# Design review: a minibinder against a GCN5-related N-acetyltransferase

The target was a GCN5-related N-acetyltransferase from Alphaproteobacteria.

Target sequence: MTVQVRVAGPEDRPVLLRFMAALQEYERALEANRTPGPEMAKPHLSHLEEEAAAHQGVMLIAEEEGKPLGFIAAMVDTDPGFFVAEKERRFGYIADIYVEEAARGTGAGQALMAAAEAHFKALGLTQVRLFAVAGNKSAQRFYEKSGYGLYEVSLRKYL

Starting 71-residue minibinder: MSRYLDFLVYALYDVRKAIRYITMILERHPEDLSEKQKKEWTKRLKELEKQEKELEKMIAEQIKEDIRKAQ

A model of the two together, with the target as the first chain:
Amino acid sequence: MTVQVRVAGPEDRPVLLRFMAALQEYERALEANRTPGPEMAKPHLSHLEEEAAAHQGVMLIAEEEGKPLGFIAAMVDTDPGFFVAEKERRFGYIADIYVEEAARGTGAGQALMAAAEAHFKALGLTQVRLFAVAGNKSAQRFYEKSGYGLYEVSLRKYL
Amino acid sequence: MSRYLDFLVYALYDVRKAIRYITMILERHPEDLSEKQKKEWTKRLKELEKQEKELEKMIAEQIKEDIRKAQ
């Protein structure tokens, strides 16, 4: 049984909308300030497609025997600040990664991440960045196993 | 170059990204939004455009101050 990764096409829009809504609902269960997935999925997908096209990015689908298992959205981004060294300002950005619960443990997430990182490496990038919801411990473990370490943290206090 | 200028540059970058996103959806993908969302996003766009102009003015003023201090 072999997970394959391919570039998403226009016919994938329905499955991508389903994945994005599911990802948002999963994150909303962990951080209640997220908007409902069905309300955000369409404009979010259009945004990711436009950003990937504009910034040397890719939209990839993991599949097994033609069945989509998950997706990743990745693009090049630039740190606008003056206090980050110039050679560190351009980086690969993982905007979204999602694998269906039933497909976890198949290696689909690892395959998607490896494909996005290979894309960035081919562009000459040496750094990849992403954000994770603090409550999503399984995603954080996955990123740690994938070689990611903490870069910056965001902290919140309610008054 | 001052730390404050760096914060203003980051703020402007974020505001411009939000403007670009909202503008692109309203102009090129209006079917992605309900009529209520279109009204809400249009109002937000106007607020962001005002913030952009304020930030541009603040950055210009801070650059002049940083140059003056370096002389």

Every structure and binding outcome here was computed, not measured.

## 1. L5R+V9A

Once L5R+V9A was introduced, the predicted interaction with the target weakened. On the binder's first helix, V9 had rested against target loop residues P80 and F82, whereas alanine only grazed P80. L5 had brushed target F82, and arginine found no steady partner. Reduced nonpolar cover of this loop was a plausible cause. The starting design remained the incumbent.

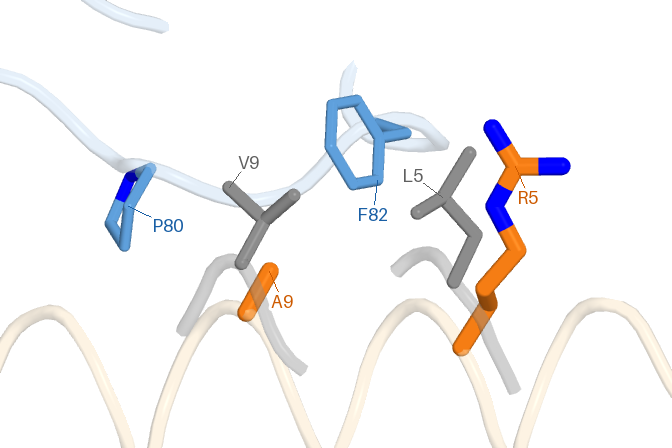
V9A and L5R beside target P80 and F82, with old side chains in gray, new ones in orange and target residues in blue. Dashes in these pictures mark polar contacts in a single prediction; the text counts only contacts that most of the models share.

## 2. D6F+D32H

With D6F+D32H, predicted binding deteriorated sharply versus the incumbent. Binder D6 had hydrogen-bonded to the backbone of target F82 and F83, which a phenylalanine side chain cannot do. D32, in the loop between the binder's helices, had formed a salt bridge with target R13, hydrogen-bonded to S46 and lain against K42 and P43. Histidine removed its negative charge. The candidate could not be placed reliably and was dropped.

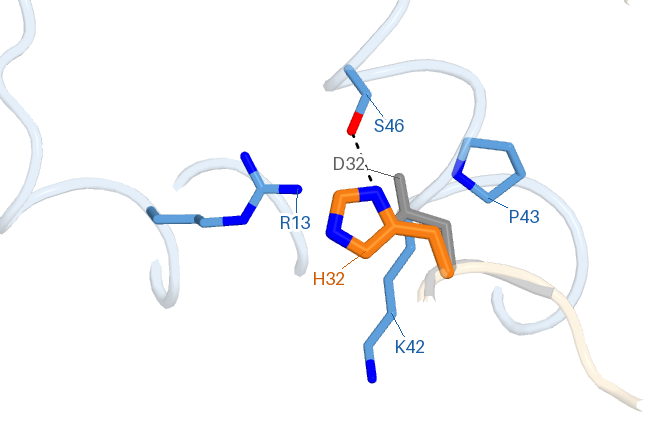
D32H with target R13, K42, P43 and S46.

## 3. M1I+D32Y

After M1I+D32Y, the predicted affinity was much lower, and the incumbent stayed. The binder's N-terminal M1 had leaned on target F82. Isoleucine kept that position nonpolar, while tyrosine put a bulky, neutral ring where D32 had paired with target R13. The latter seemed more disruptive, but no dependable complex emerged to confirm it.

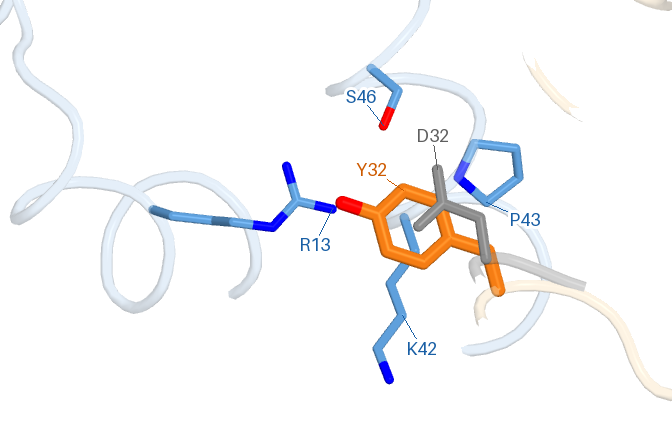
D32Y, laid onto the earlier design's pose, with target R13, K42, P43 and S46.

## 4. Y10R+Y13K+I25F

Once Y10R+Y13K+I25F was introduced, the modelled interaction weakened greatly, leaving the binder's position uncertain. Binder Y10 and Y13 had hydrogen-bonded to target D79 and D77, respectively, and both had touched P80. Positive charges might seem suited to those acids, but probably could not replace the rings' packing. Phenylalanine may also have crowded target P43, where binder I25 had sat. None was kept.

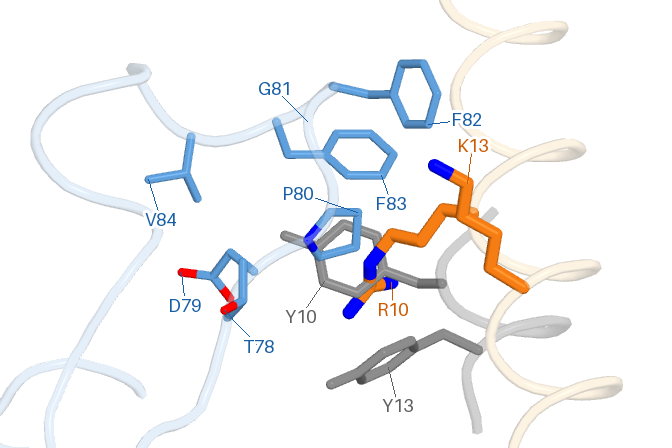
Y10R and Y13K with target T78, D79, P80, G81, F82, F83 and V84.

## 5. Y10L+Q37N

With Y10L+Q37N, computed binding fell below that of the incumbent. Leucine preserved Y10's packing against target P80 and G81 but lost its contact with D79, hydrogen bond included. On the binder's second helix, Q37 had bonded to the backbone of target E39, which the shorter asparagine hardly reached. Binder V9 also came away from target P80 and F82. Any of these losses could have mattered, and the candidate was set aside.

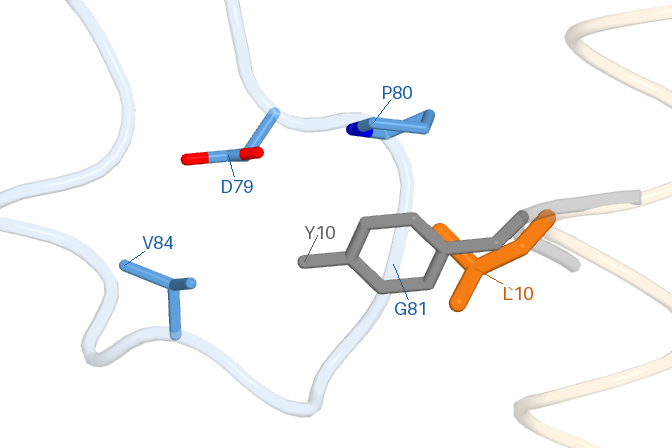
Y10L with target D79, P80, G81 and V84.

## 6. M24L+H29N

After M24L+H29N, the expected affinity was lower. Binder M24 had spanned H47 and E50 on a target helix, while leucine reached only E50. In the binder's loop, asparagine retained H29's contact with target S46 but not its hydrogen bond to E50, a possible reason for the decline. Farther away, binder D6 gained packing with target F82, while V9 and Y10 lost theirs with target F82 and D79, respectively. The incumbent stood.

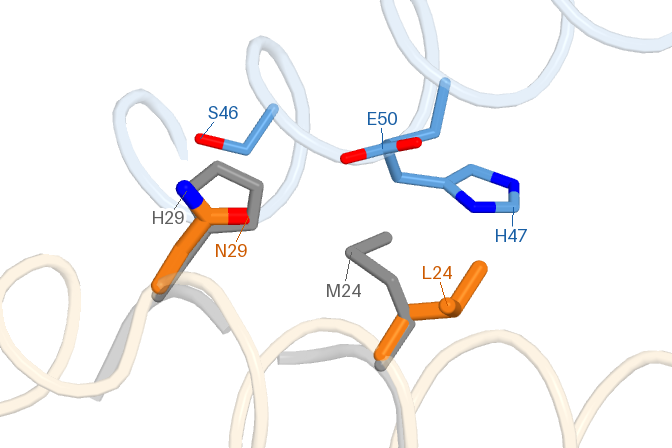
M24L and H29N with target S46, H47 and E50.

## 7. Y21A+I25R+D32G

Once Y21A+I25R+D32G was introduced, the predicted interaction became far weaker, with no trustworthy bound arrangement. Alanine removed the ring that had met target H47, arginine brought charge to a nonpolar contact with target P43, and glycine deleted the partner of target R13. Each was a credible liability, and all were discarded.

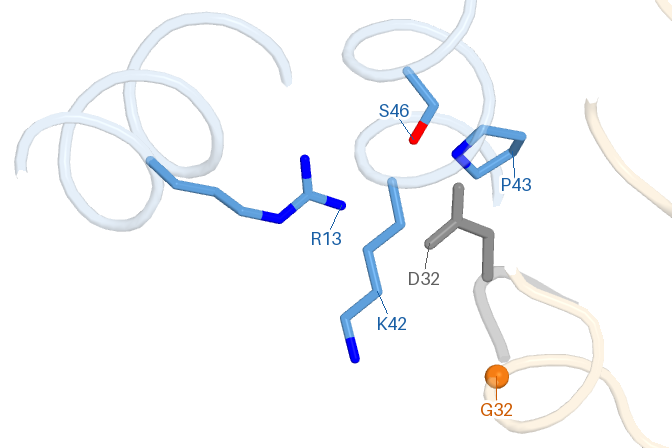
D32G, superposed on the earlier design's pose, with target R13, K42, P43 and S46.

## 8. D6N+F7A

With D6N+F7A, predicted binding improved over the incumbent. Binder N6 kept the hydrogen bond to the backbone of target F82, gave up the one to F83, and packed against both residues instead of F83 alone. A neutral amide may have suited this aromatic patch better than a charged carboxylate. Binder position 7 had no steady target contact before or after, though an indirect contribution remained possible. This candidate became the incumbent.

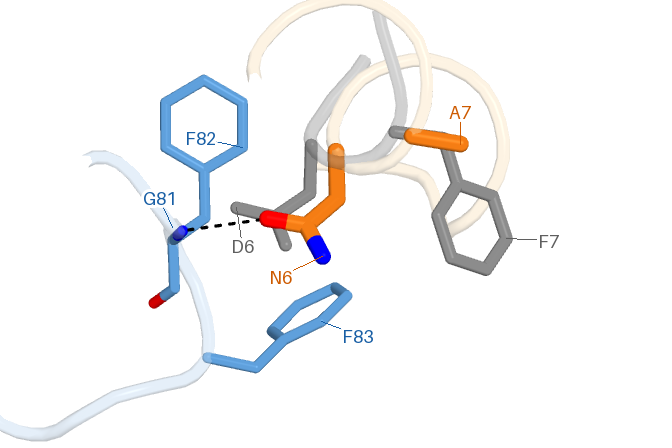
D6N and F7A with target G81, F82 and F83.

## 9. M1L+E31D

After M1L+E31D, the computed affinity was about the same. Leucine took over methionine's contact with target F82, suggesting that either nonpolar side chain could serve. Binder loop position 31 stayed acidic and without a lasting target partner. Neither substitution was carried forward.

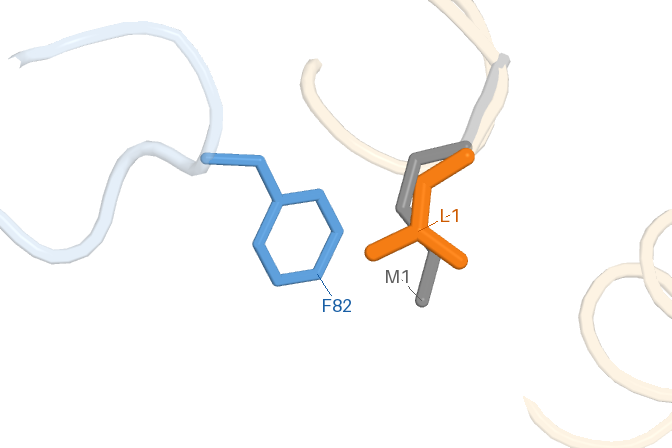
M1L beside target F82.

## 10. R3F+M24S+H29L

Once R3F+M24S+H29L was introduced, the modelled interaction weakened severely. Binder R3 had lain against target F83, and M24 against target H47 and E50. Serine offered little packing surface, and leucine could not reproduce H29's hydrogen bond to target E50. Those changes may have loosened the hold on the target helix, although the new geometry was too uncertain to tell. The candidate was rejected.

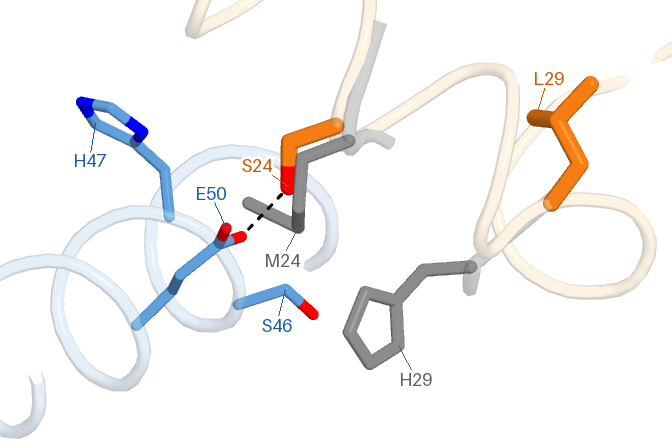
M24S and H29L with target S46, H47 and E50.

## 11. M24L+R28L+L33E

With M24L+R28L+L33E, predicted binding dropped far below that of the incumbent, and no convincing complex formed. Besides altering binder M24's contact surface, the substitutions removed R28's salt bridge to target E50 and placed an acid where L33 had covered target P43. Both charge changes looked unfavorable, but their effects could not be separated. The incumbent was retained.

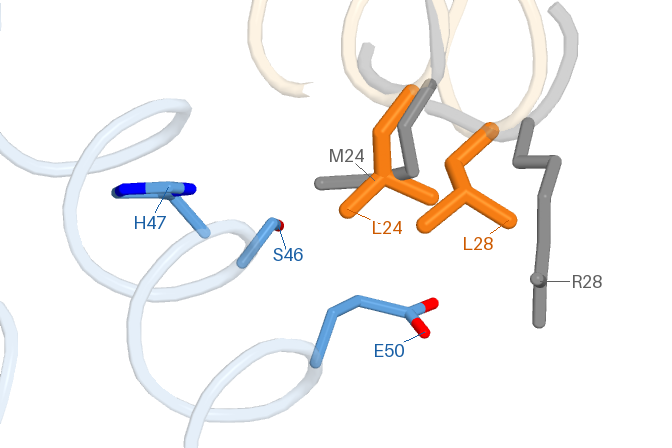
M24L and R28L, laid onto the earlier design's pose, with target S46, H47 and E50.

## 12. M1L+Y4R+A60L

After M1L+Y4R+A60L, the expected affinity was essentially unchanged. This time binder L1 only skimmed target F82 and F83, while binder positions 4 and 60 had no steady target contact in either form. Close packing at the very N-terminus therefore appeared dispensable. The candidate was not adopted.

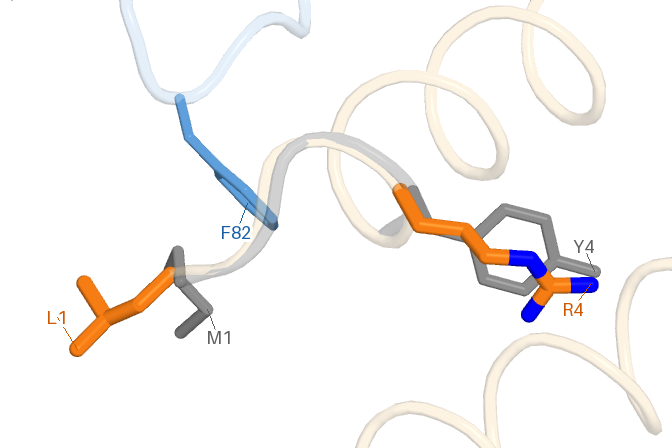
M1L and Y4R with target F82.

## 13. M1L+E49L

Once M1L+E49L was introduced, the predicted interaction persisted at about the same strength. Leucine sat against target F82 as M1 had, and position 49 on the binder's second helix engaged the target neither as glutamate nor as leucine. The similar contacts fitted the similar result, and the incumbent stayed.

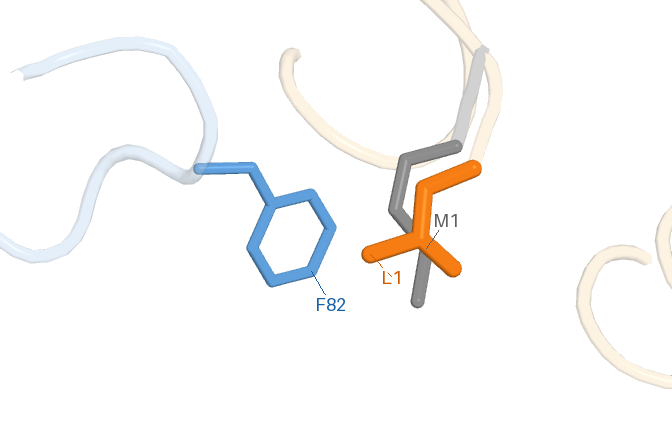
M1L next to target F82.

## 14. R3K+Y13T+Y21P

With R3K+Y13T+Y21P, computed binding deteriorated steeply. Lysine lost R3's contact with target F83. Threonine lost Y13's hydrogen bonds to target D77 and the T78 backbone, and scarcely reached P80. Proline still touched target H47 but may have strained the binder's first helix. Binder L5 and N6 also separated from target F82, although Y10 gained contact with target F83. The disturbance thus extended beyond the substituted sites, and the candidate was dropped.

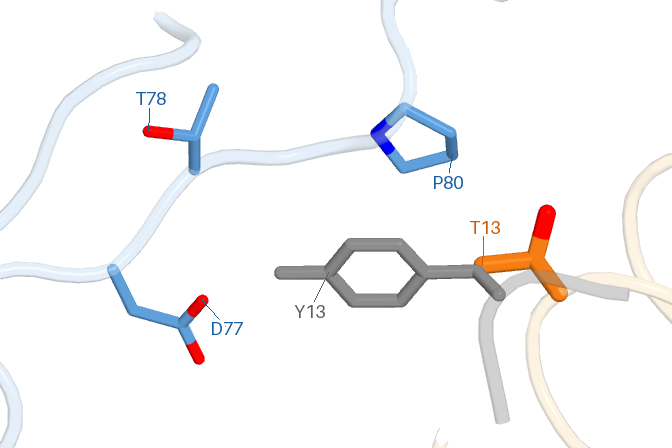
Y13T with target D77, T78 and P80.

## 15. L5A+D14Y+M24V

After L5A+D14Y+M24V, the predicted affinity was higher. Binder A5 still met target F82, position 14 remained without a steady partner, and V24 kept target E50 while releasing H47.

The new contacts arose elsewhere: binder Y21 hydrogen-bonded to target H44, R20 packed against target E51, and M1 picked up target F83 as R3 lost it. The smaller valine may have let its neighbors settle against the target helix, but no substitution was tested alone. All three entered the new incumbent.

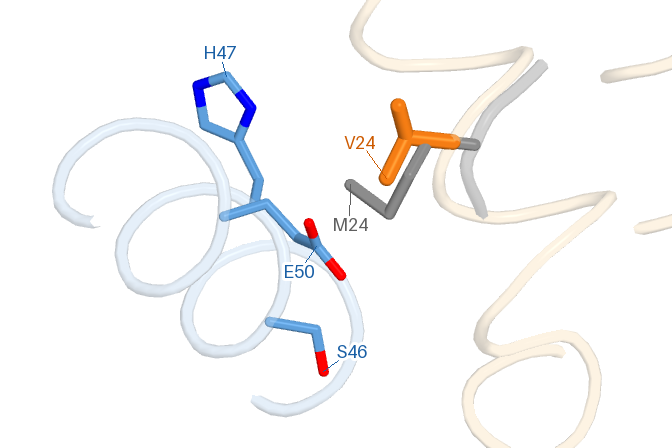
M24V with target S46, H47 and E50.

## 16. Y13L+Y21S+D32H

Once Y13L+Y21S+D32H was introduced, the modelled interaction was much weaker, and the binder could not be positioned with confidence. The substitutions removed the groups that had bonded to target D77, H44 and R13, respectively, along with the packing surface of two tyrosines. Disturbing three separate parts of the interface probably explained the size of the loss. None was retained.

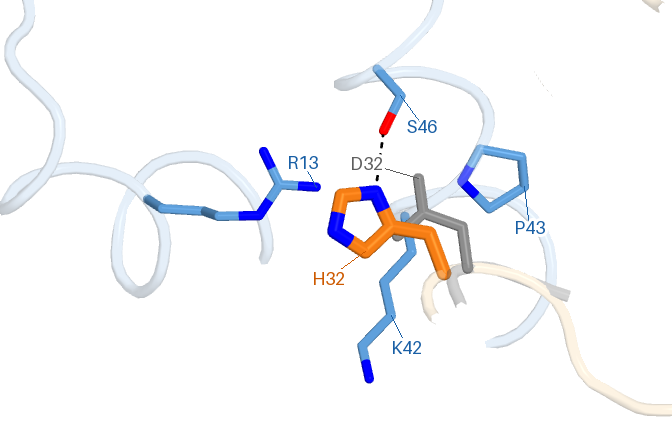
D32H alongside target R13, K42, P43 and S46.

## 17. H29K+D32V

With H29K+D32V, predicted binding was far poorer than the incumbent's. Valine still rested on target K42 and P43 but lost D32's bonds to target R13 and S46. Lysine gave up H29's contacts with target S46 and E50, and its new salt bridge to target E49 came with a close approach to the positive R13. Binder V9 also left target P80. Exchanging attraction for repulsion near target R13 was a likely cause, and the incumbent stood.

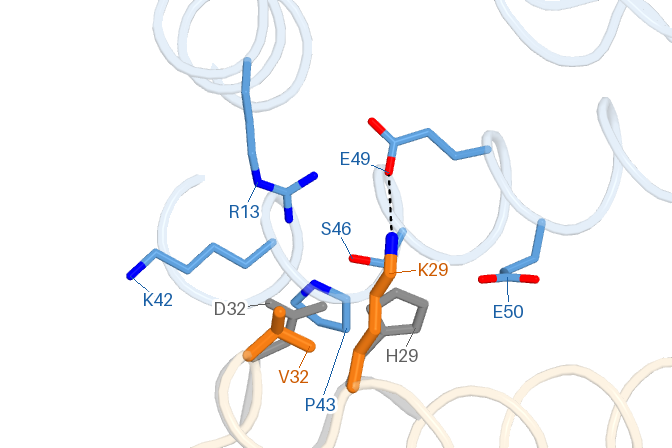
D32V and H29K with target R13, K42, P43, S46, E49 and E50.

## 18. A11E+E49L

After A11E+E49L, the computed affinity was higher. Neither binder position, 11 on the first helix or 49 on the second, made steady target contact before or after, so the contacts did not explain the gain. E49L had made little difference alongside M1L, but that was on an earlier incumbent and did not isolate A11E. Both substitutions were carried forward.

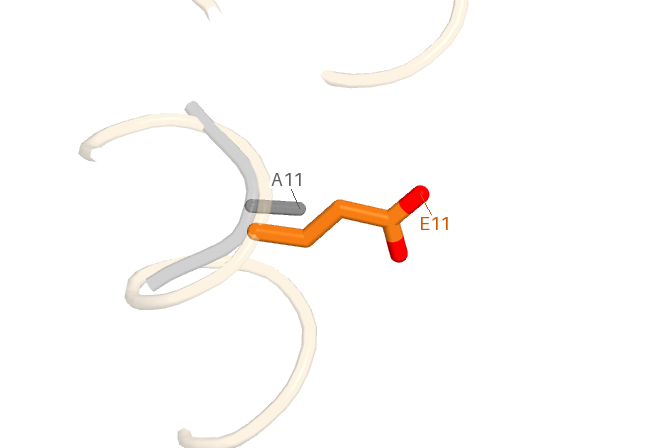
A11E, with no target residue close enough to be drawn.

## 19. V24L+H29M

Once V24L+H29M was introduced, the predicted interaction weakened drastically, and no reliable binding geometry remained. Binder V24 and H29 had both touched target E50, with H29 also hydrogen-bonding to it and contacting target S46. Methionine could not supply that bond, and the larger leucine may have fitted less well. The incumbent was kept.

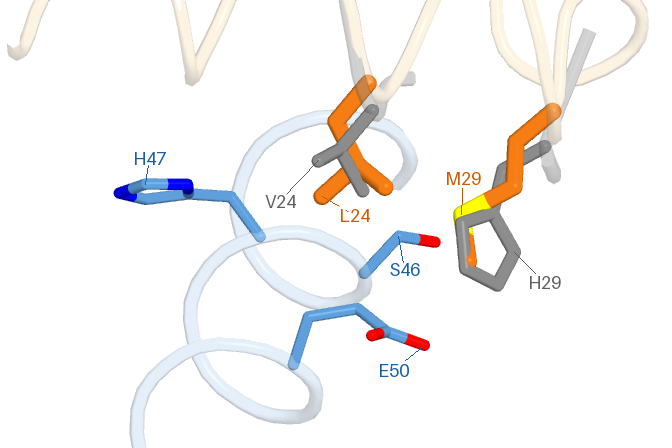
H29M and V24L with target S46, H47 and E50.

## The resulting design

The best design overall was candidate 18, which carried L5A+D6N+F7A+A11E+D14Y+M24V+E49L. It was predicted to bind far better than the starting design, and its interface was modelled with confidence.

Final sequence: MSRYANALVYELYYVRKAIRYITVILERHPEDLSEKQKKEWTKRLKELLKQEKELEKMIAEQIKEDIRKAQ

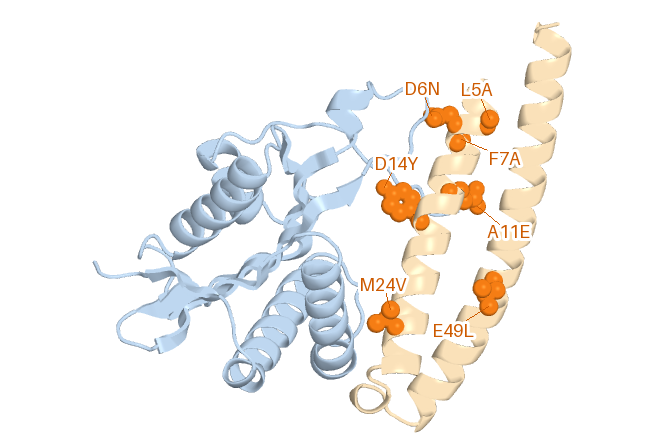
The whole final complex, with the target in pale blue, the binder in pale orange and side chains that differ from the start as orange spheres.

## What the predictions favored

Along target residues D77 to F83, the predictions favored side chains that combined packing with hydrogen bonding. Binder Y10 and Y13 covered target P80 while bonding to D79 and D77, and binder K17 added a salt bridge to D77. Compact, neutral binder residues A5, N6 and V9 lined target F82. Binder position 1 accepted methionine or leucine.

Against the target helix, the preferred design placed Y21 at target H44 and H47, with compact V24 beside target E50. Binder R20 and R28 supplied positive charges for target E51 and E50, while hydrophobic binder residues I25, L33 and W41 surrounded target P43. Binder Q37 was long enough to reach the backbone of target E39.

In the binder's connecting loop, the models favored H29 as a hydrogen-bond partner for target E50, and acidic D32 for target R13 and S46. Every candidate that replaced binder Y13, Y21 or D32 had far weaker predicted binding, and every one that replaced Y10 or H29 also declined. These replacements always came with others, so their individual importance remained an inference.

The predictions argued against stripping the interface tyrosines, removing the polar partners of target E50, putting charge on the nonpolar cluster around target P43, or bringing a positive side chain near target R13. The gains came from candidates that preserved these features while adjusting their neighbors or positions outside the interface.